# Editing an antibody Fv against a bacterial cupin domain-containing protein

Target: MGVAHAVAGKAVKLLLSESELGQAKTTALVKTSNFETMRLCVHEGQEIPAHKTKGPITVQCLQGKVVFTVGEVNNEMTPGDWLYLEGDQLHSLKGVEDSALLLTIVFTQTTVD

Starting Fv: VH: EVQLVESGGGLVQPGGSLRLSCAASGLTLSDKEMRWVRQAPGKGLEWVSLIYGKGKTDYADSVKGRFIISRHNSKNILYLQMNSLRAEDTAVYFCARYVEETLLDVWGQGTAVTVSA VL: DIQLTQSPSFLSASVGDRVTITCRASQGISLFLAWYQQKPGRAPKLLIYAADTLQSGVPSRFSGSGSGTVFTLTISSLQPEDFATYYCQQWFNVPYTFGQGTKLEIK

Backbone model:
Amino acid sequence: MGVAHAVAGKAVKLLLSESELGQAKTTALVKTSNFETMRLCVHEGQEIPAHKTKGPITVQCLQGKVVFTVGEVNNEMTPGDWLYLEGDQLHSLKGVEDSALLLTIVFTQTTVD
Amino acid sequence: EVQLVESGGGLVQPGGSLRLSCAASGLTLSDKEMRWVRQAPGKGLEWVSLIYGKGKTDYADSVKGRFIISRHNSKNILYLQMNSLRAEDTAVYFCARYVEETLLDVWGQGTAVTVSA
Amino acid sequence: DIQLTQSPSFLSASVGDRVTITCRASQGISLFLAWYQQKPGRAPKLLIYAADTLQSGVPSRFSGSGSGTVFTLTISSLQPEDFATYYCQQWFNVPYTFGQGTKLEIK
Repeated sequence: MGVAHAVAGKAVKLLLSESELGQAKTTALVKTSNFETMRLCVHEGQEIPAHKTKGPITVQCLQGKVVFTVGEVNNEMTPGDWLYLEGDQLHSLKGVEDSALLLTIVFTQTTVD
Repeated sequence: EVQLVESGGGLVQPGGSLRLSCAASGLTLSDKEMRWVRQAPGKGLEWVSLIYGKGKTDYADSVKGRFIISRHNSKNILYLQMNSLRAEDTAVYFCARYVEETLLDVWGQGTAVTVSA
Repeated sequence: DIQLTQSPSFLSASVGDRVTITCRASQGISLFLAWYQQKPGRAPKLLIYAADTLQSGVPSRFSGSGSGTVFTLTISSLQPEDFATYYCQQWFNVPYTFGQGTKLEIK
């Protein structure tokens, strides 16, 4: 299967030391049929260009500072800040400093009657 | 109009050095992520290096310790200093970036580097 | 490093055909996958960003899908200008590796 993932029912330590944060890589924590969660690491000055997902996402800033942009609205996020957005919404982000975020992508059901 | 133009390629002996330049027009490089990608003759694309908007850098293992990405803000030029060149570094080298304002990934046309005795 | 394996490596097809190219990652990369088109002697052109986000100016016959470890690029009705080599690239973590390429040729 690949890299290590979170184990259901067991806690995962997400916070990094300051030295670890500067060298950190994005880590996929879990993907189920319903959602996917990762610790996204964004370096100072790194840009994630505008894109969208079919389902809603949630974003929590764990460490550092980013600008999370939804459409034309810029959201400066610092530790403890949380944001969600609906599916099909264009969003982007830029690292103001080395940062770690908790990102969850919720998968929409394929059949609705 | 956004344009990237690479230069500085040529023929060099193994162990030699070469500095590639990527001149930008229609944009500033100083706060933007920039990258180098290479392609050996008849082969696929290989990511080489990047420089983030605030100057942090990263490299492919195959070039780490030998290549140095940098930029000169006032000249609006990206550089790739290539040292201790080897035959396997023979490739066309492209610089590239994504331009959010135009929603386009912009690439130069490439500059050829040949490393042979 | 994250390895990307494309299949097939070569694909022969006719104008009007529907084609599908697969990219498999050695680990989960979520939606952090891009697709490029490259014609001989030319720089690559970005087609799809973030697995399924179509780049501005790219024809709607191109589409991307997938997440995690398996991704596809689909061309719904081939045009003469679509005969090229296609690459996937992951941008989940450095080094931002490419797949080995899929050459799409005229049958």

HC and LC mark residues of the antibody's heavy and light chains, and unmarked residues belong to the target. Numbering is sequential along each chain.

The site centers on the target's stretch from His43 to His51. The HC meets its first part, including the acidic Glu47. The LC covers its far end, the hydrophobic strand residues Met38 and Leu40, and the segment from Lys25 to Ala28.

Every structure here, like every gain or loss, is a computational estimate and not a measurement. Each trial edits the reference, meaning the best design so far.

## Trial 1

The edits are HC Lys56→Arg, LC Thr53→Asn and LC Trp91→Phe. The CDR-H2 lysine hydrogen-bonds to His43 and the Gly22 backbone, the CDR-L2 threonine rests against His51, and the CDR-L3 tryptophan touches Ile48.

The calculation favors the set, which becomes the reference. HC Arg56 keeps the lysine's contacts, while LC Asn53 adds packing and a backbone hydrogen bond at Lys52. That gain may help offset the lost Ile48 contact and the lost bonds from LC Ser67 to Lys31.

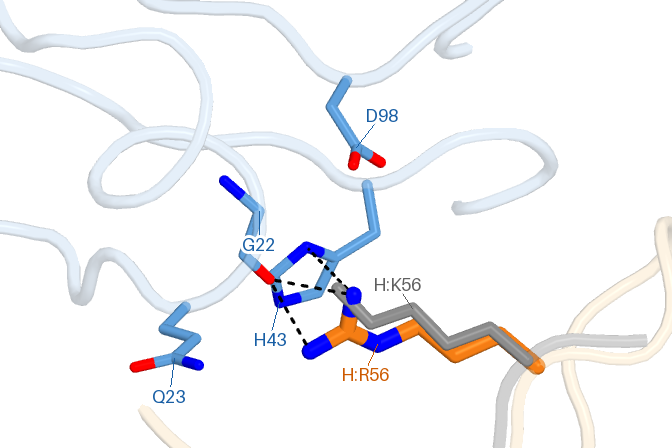
HC Lys56→Arg, with the old side chain gray, the new one orange, and target Gly22, His43 and Asp98 blue. Each close-up shows one of several predicted models, with close polar atoms joined by dashes; the description keeps to bonds found in a majority of the models.

## Trial 2

HC Glu100→Lys reverses a CDR-H3 charge near the like-charged Glu47. LC Gln27→Ser changes a residue without steady contact, and LC Val94→Asp one whose backbone bonds to Lys25.

These edits are expected to hurt badly. The lysine only grazes Glu47, and the Lys25 bond persists, so the contacts leave the drop unexplained.

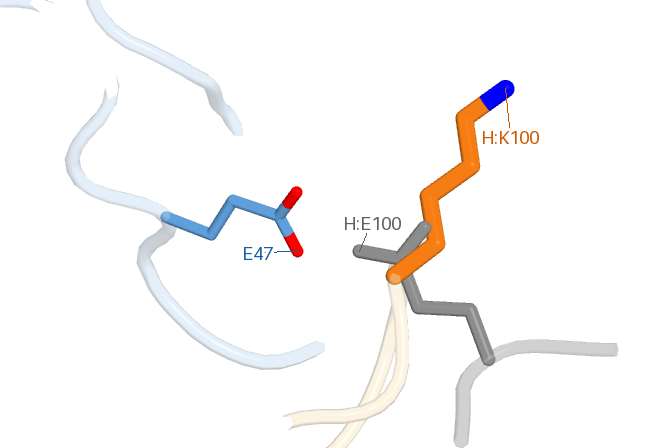
HC Glu100→Lys beside target Glu47.

## Trial 3

HC Glu33→Asn accompanies LC Phe92→Gln and LC Asn93→Glu. The CDR-H1 glutamate skims Gln46 and Glu47. In CDR-L3, the phenylalanine lies across Thr26 to Ala28, and the asparagine bonds to the Thr26 backbone.

The combination is strongly disfavored, and the antibody cannot be placed reliably. Trading a packing ring for a flexible polar group may loosen CDR-L3's hold.

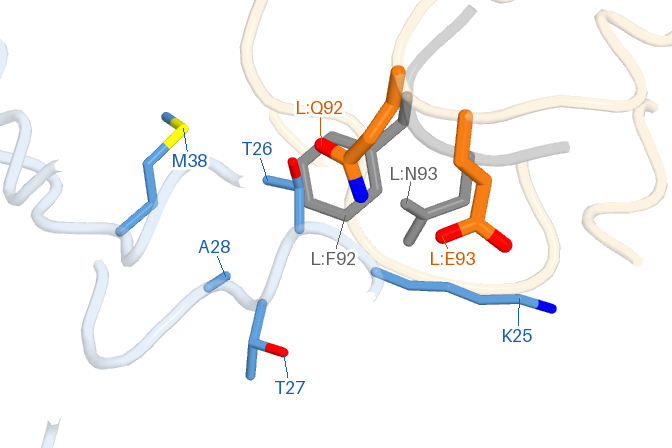
LC Phe92→Gln and LC Asn93→Glu with target Lys25 to Ala28.

## Trial 4

The edits are HC Tyr98→Arg, HC Glu100→Asp and LC Ala50→Asp. The old residues sit against Pro49, near Glu47 and against His51, respectively.

The calculation heavily disfavors them. LC Asp50 still meets His51, but HC Asp100 only brushes Ala50, and HC Arg98 finds no steady partner. LC Tyr49 also leaves Pro49. Aromatic faces suit proline rings, so uncovering Pro49 is a plausible cost.

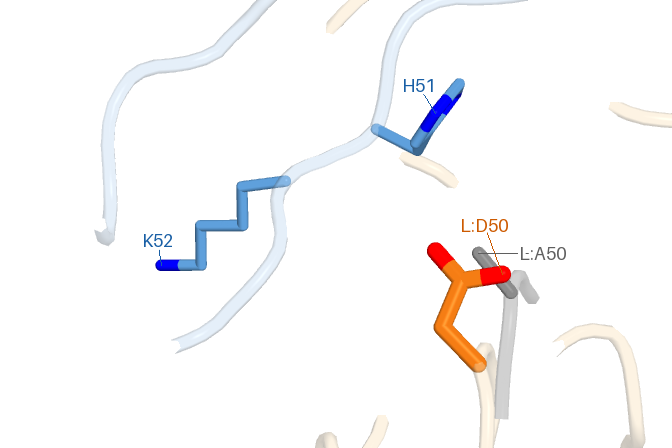
LC Ala50→Asp near target His51 and Lys52.

## Trial 5

LC Ser30→Ile replaces a CDR-L1 residue that bonds to Glu36 and touches Met38. LC Phe92→Trp enlarges the ring over Thr26 to Ala28, and LC Tyr96→Val replaces a hydrogen-bond partner of Gln46.

This set is expected to hurt. The tryptophan adds a Thr26 backbone bond and Met38 packing, but isoleucine merely leans on Glu36 and Met38, and valine loses Gln46. The two missing hydroxyl bonds may outweigh the gains.

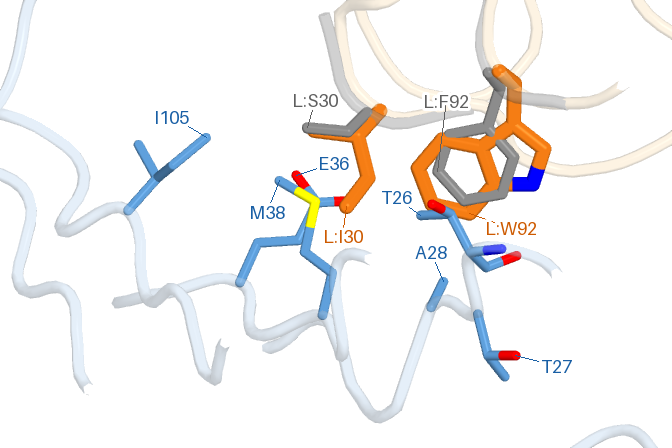
LC Phe92→Trp and LC Ser30→Ile with target Thr26, Glu36 and Met38.

## Trial 6

HC Arg56→Thr and LC Ser30→His change the partner of Gly22 and His43 and the partner of Glu36.

The pair is strongly disfavored, and no dependable model of the complex emerges. Threonine may lack reach, while histidine may crowd the serine's space.

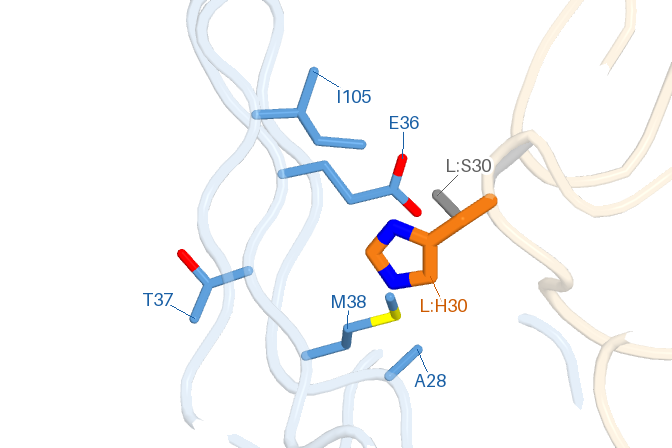
LC Ser30→His among target Glu36, Met38 and Ile105.

## Trial 7

HC Tyr98→His alters the ring on Pro49, and LC Phe32→Leu replaces the CDR-L1 ring on Met38, Leu40 and Ile48.

Together they are expected to hurt greatly. Histidine hardly reaches Pro49, and leucine makes no lasting contact. Both patches probably need larger side chains to cover them.

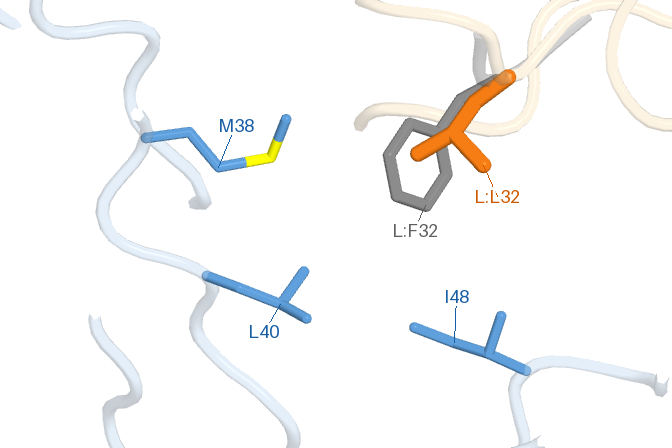
LC Phe32→Leu facing target Met38, Leu40 and Ile48.

## Trial 8

HC Arg56→Thr now comes with LC Ser30→Gly, again changing the residues bonded to Gly22, His43 and Glu36.

The calculation disfavors this by a wide margin. Threonine loses the arginine's contacts, and glycine, lacking a hydroxyl, scarcely meets Glu36 or Met38. Threonine is a suspect here and in trial 6, but neither trial isolates it.

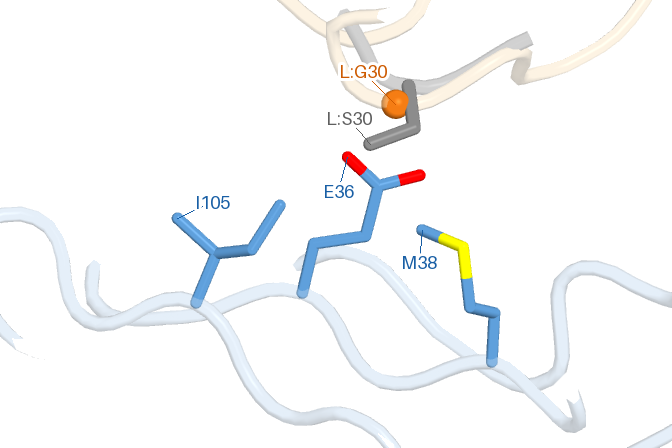
LC Ser30→Gly near target Glu36 and Met38.

## Trial 9

HC Glu100→Asn neutralizes the acid near Glu47. LC Tyr49→His changes a framework ring lying against Pro49 and His51.

The pair is expected to help and becomes the reference. Both new residues hydrogen-bond to the target's Ala50 backbone, while HC Asp31 and HC Glu33 gain backbone bonds to Lys94 and Glu47. Replacing charge repulsion with hydrogen bonding is a likely benefit.

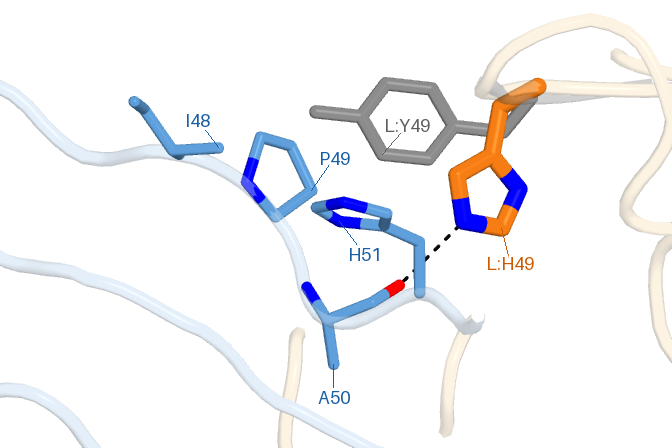
LC Tyr49→His alongside target Pro49, Ala50 and His51.

## Trial 10

HC Asp31→Asn changes a residue whose backbone bonds to Lys94. HC Tyr52→Thr shrinks a CDR-H2 residue covering His43, Gly45 and Gln46.

The calculation disfavors the pair. The Lys94 bond survives, and threonine gains one to the Glu44 backbone, but His43 loses both the ring and its bond to HC Arg56. Either this trade or the removed charge could be responsible.

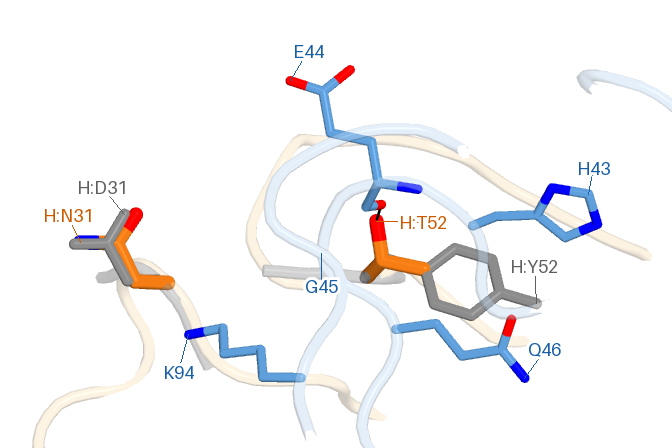
HC Tyr52→Thr and HC Asp31→Asn with target His43 to Gln46 and Lys94.

## Trial 11

HC Gly53→Thr and LC Ala50→Leu enlarge two small residues. The glycine pairs backbone to backbone with Gly45, and the alanine touches His51.

The edits are expected to hurt considerably. Both positions keep their partners, yet CDR-H1 loses its backbone bonds with Lys94 and Glu47. Added bulk may shift how the antibody sits.

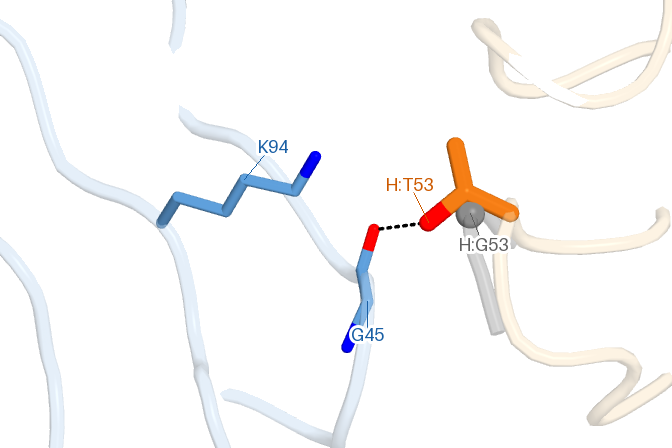
HC Gly53→Thr near target Gly45 and Lys94.

## Trial 12

HC Glu33→Tyr replaces a residue now hydrogen-bonded to Glu47, and HC Arg56→Asn shortens the one reaching Gly22 and His43.

This variant is sharply disfavored. Tyrosine rests on Gln46 instead, and asparagine only skims His43 and Glu44. A new salt bridge from HC Lys54 to Glu44 apparently cannot repay the lost hydrogen bonds.

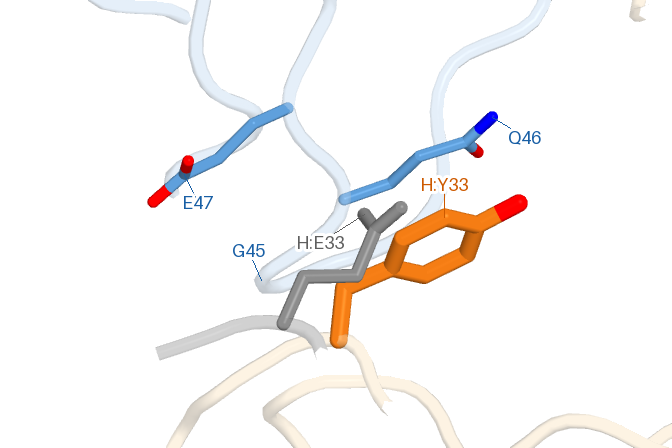
HC Glu33→Tyr beside target Gln46 and Glu47.

## Trial 13

The edits are HC Tyr52→Thr, HC Thr102→Ser and LC Tyr96→Phe. HC Tyr52 covers His43, Gly45 and Gln46, HC Thr102 has no steady contact, and LC Tyr96 bonds to Gln46.

The trio is expected to hurt. HC Thr52 bonds to the Glu44 backbone and HC Arg56 pairs with Asp98, but HC Gly53 loses its Gly45 bond. Phenylalanine also lacks the hydroxyl for Gln46, a possible cost shared with trial 5.

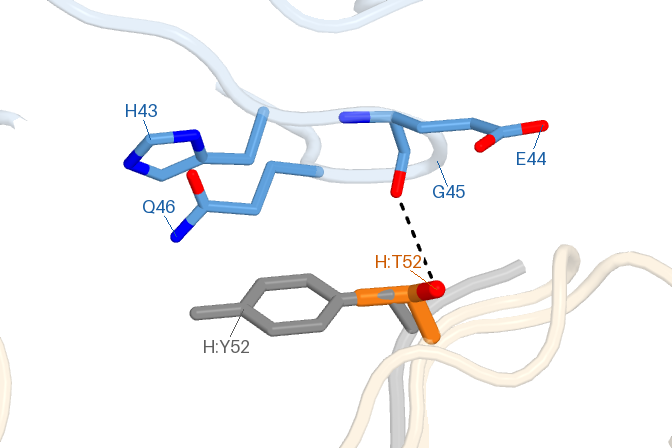
HC Tyr52→Thr against target His43 to Gln46.

## Trial 14

HC Tyr98→Phe, LC Asn53→Thr and LC Val94→Pro change the residues contacting Pro49, the His51–Lys52 pair and Lys25, respectively.

The calculation disfavors this set. The first two positions keep their contacts, but the backbone bond to Lys25 disappears. Proline has no amide hydrogen to donate, which may explain part of the decline.

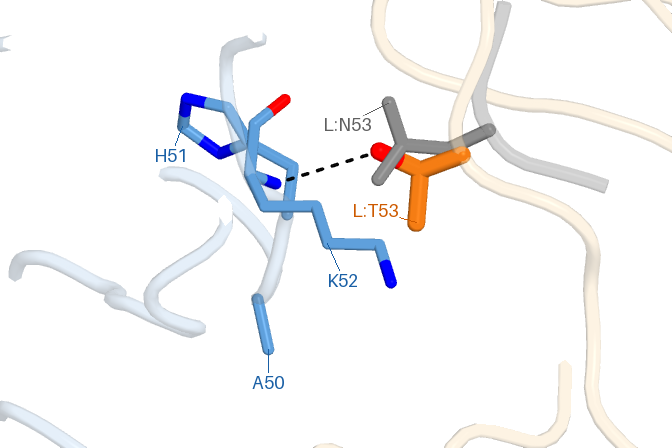
LC Asn53→Thr near target His51 and Lys52.

## Trial 15

HC Tyr52→Arg replaces the ring over His43, Gly45 and Gln46. HC Asn100→Gly and LC Tyr96→Leu replace the residues bonded to Ala50 and Gln46.

The set is expected to hurt severely. Arginine retains only Gln46, both of those bonds vanish, and CDR-H1 loses its backbone bonds. The combined loss of polar anchors is the likely cause.

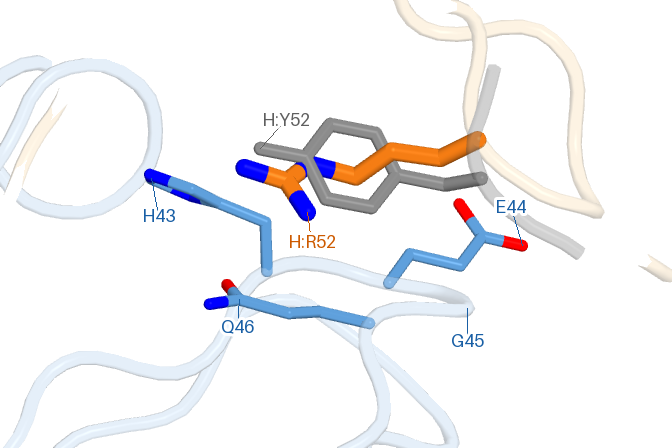
HC Tyr52→Arg with target His43 to Gln46.

## Trial 16

HC Tyr52→Thr comes with HC Gly55→Ser and LC His49→Met. The tyrosine covers His43, Gly45 and Gln46, the glycine has no steady partner, and the histidine bonds to the Ala50 backbone.

Favored by the calculation, this set becomes the reference. Threonine bonds to the Glu44 backbone, HC Arg56 trades its His43 bond for an Asp98 salt bridge, and serine makes no steady contact. Methionine settles against Pro49, while HC Tyr98 gains a bond to the Ala50 backbone. Since HC Thr52 also appears in two disfavored sets, the accompanying edits probably tip the balance.

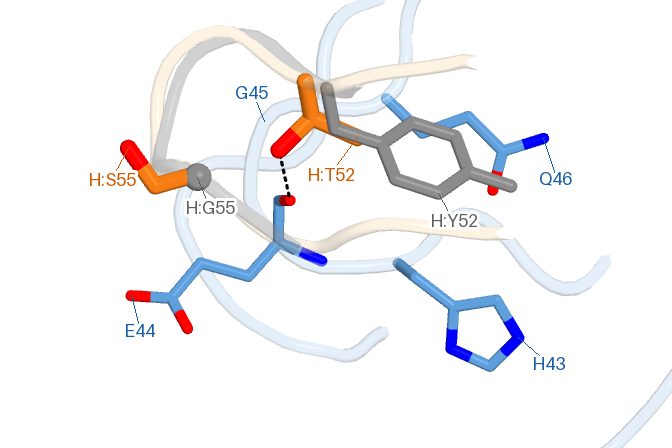
HC Tyr52→Thr and HC Gly55→Ser beside target His43 to Gln46.

## The resulting design

The best design comes from trial 16 and is strongly favored over the start by the calculation. It carries HC Tyr52→Thr, HC Gly55→Ser, HC Lys56→Arg, HC Glu100→Asn, LC Tyr49→Met, LC Thr53→Asn and LC Trp91→Phe.

Final Fv: VH: EVQLVESGGGLVQPGGSLRLSCAASGLTLSDKEMRWVRQAPGKGLEWVSLITGKSRTDYADSVKGRFIISRHNSKNILYLQMNSLRAEDTAVYFCARYVNETLLDVWGQGTAVTVSA VL: DIQLTQSPSFLSASVGDRVTITCRASQGISLFLAWYQQKPGRAPKLLIMAADNLQSGVPSRFSGSGSGTVFTLTISSLQPEDFATYYCQQFFNVPYTFGQGTKLEIK

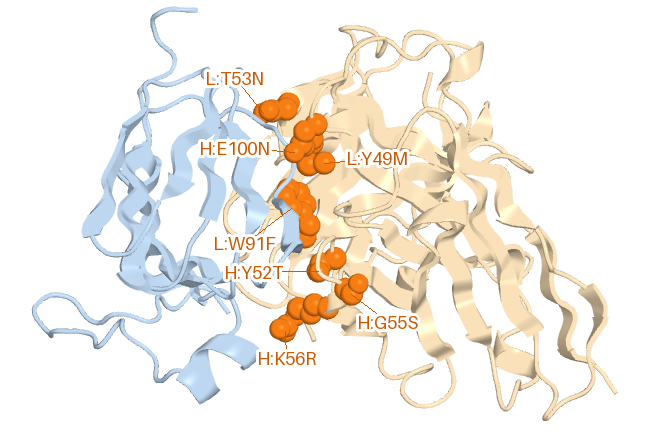
The final complex, with the target pale blue, the antibody pale orange and side chains that differ from the start as orange spheres.

## What this target wants

Because the edits come in groups, preferences at single positions are inferences. The predictions favor hydrogen bonds to the target's exposed backbone: HC Glu33 to Glu47, HC Thr52 to Glu44, neutral HC Asn100 to Ala50, LC Asn53 to Lys52 and LC Asn93 to Thr26. They also favor a long, basic side chain at HC 56, reaching Gly22 and Asp98, and hydroxyls at LC 30 and LC 96 for Glu36 and Gln46.

For packing, they favor aromatic rings at HC 98 over Pro49, LC 32 over Met38 and Leu40, and LC 92 over Thr26 to Ala28.

They disfavor sets that shorten these anchors, strip those hydroxyls, enlarge HC Gly53 or LC Ala50, charge HC 100 or put proline at LC 94. A new contact alone is no guarantee of better predicted binding, so weigh it against what the rest of the interface loses.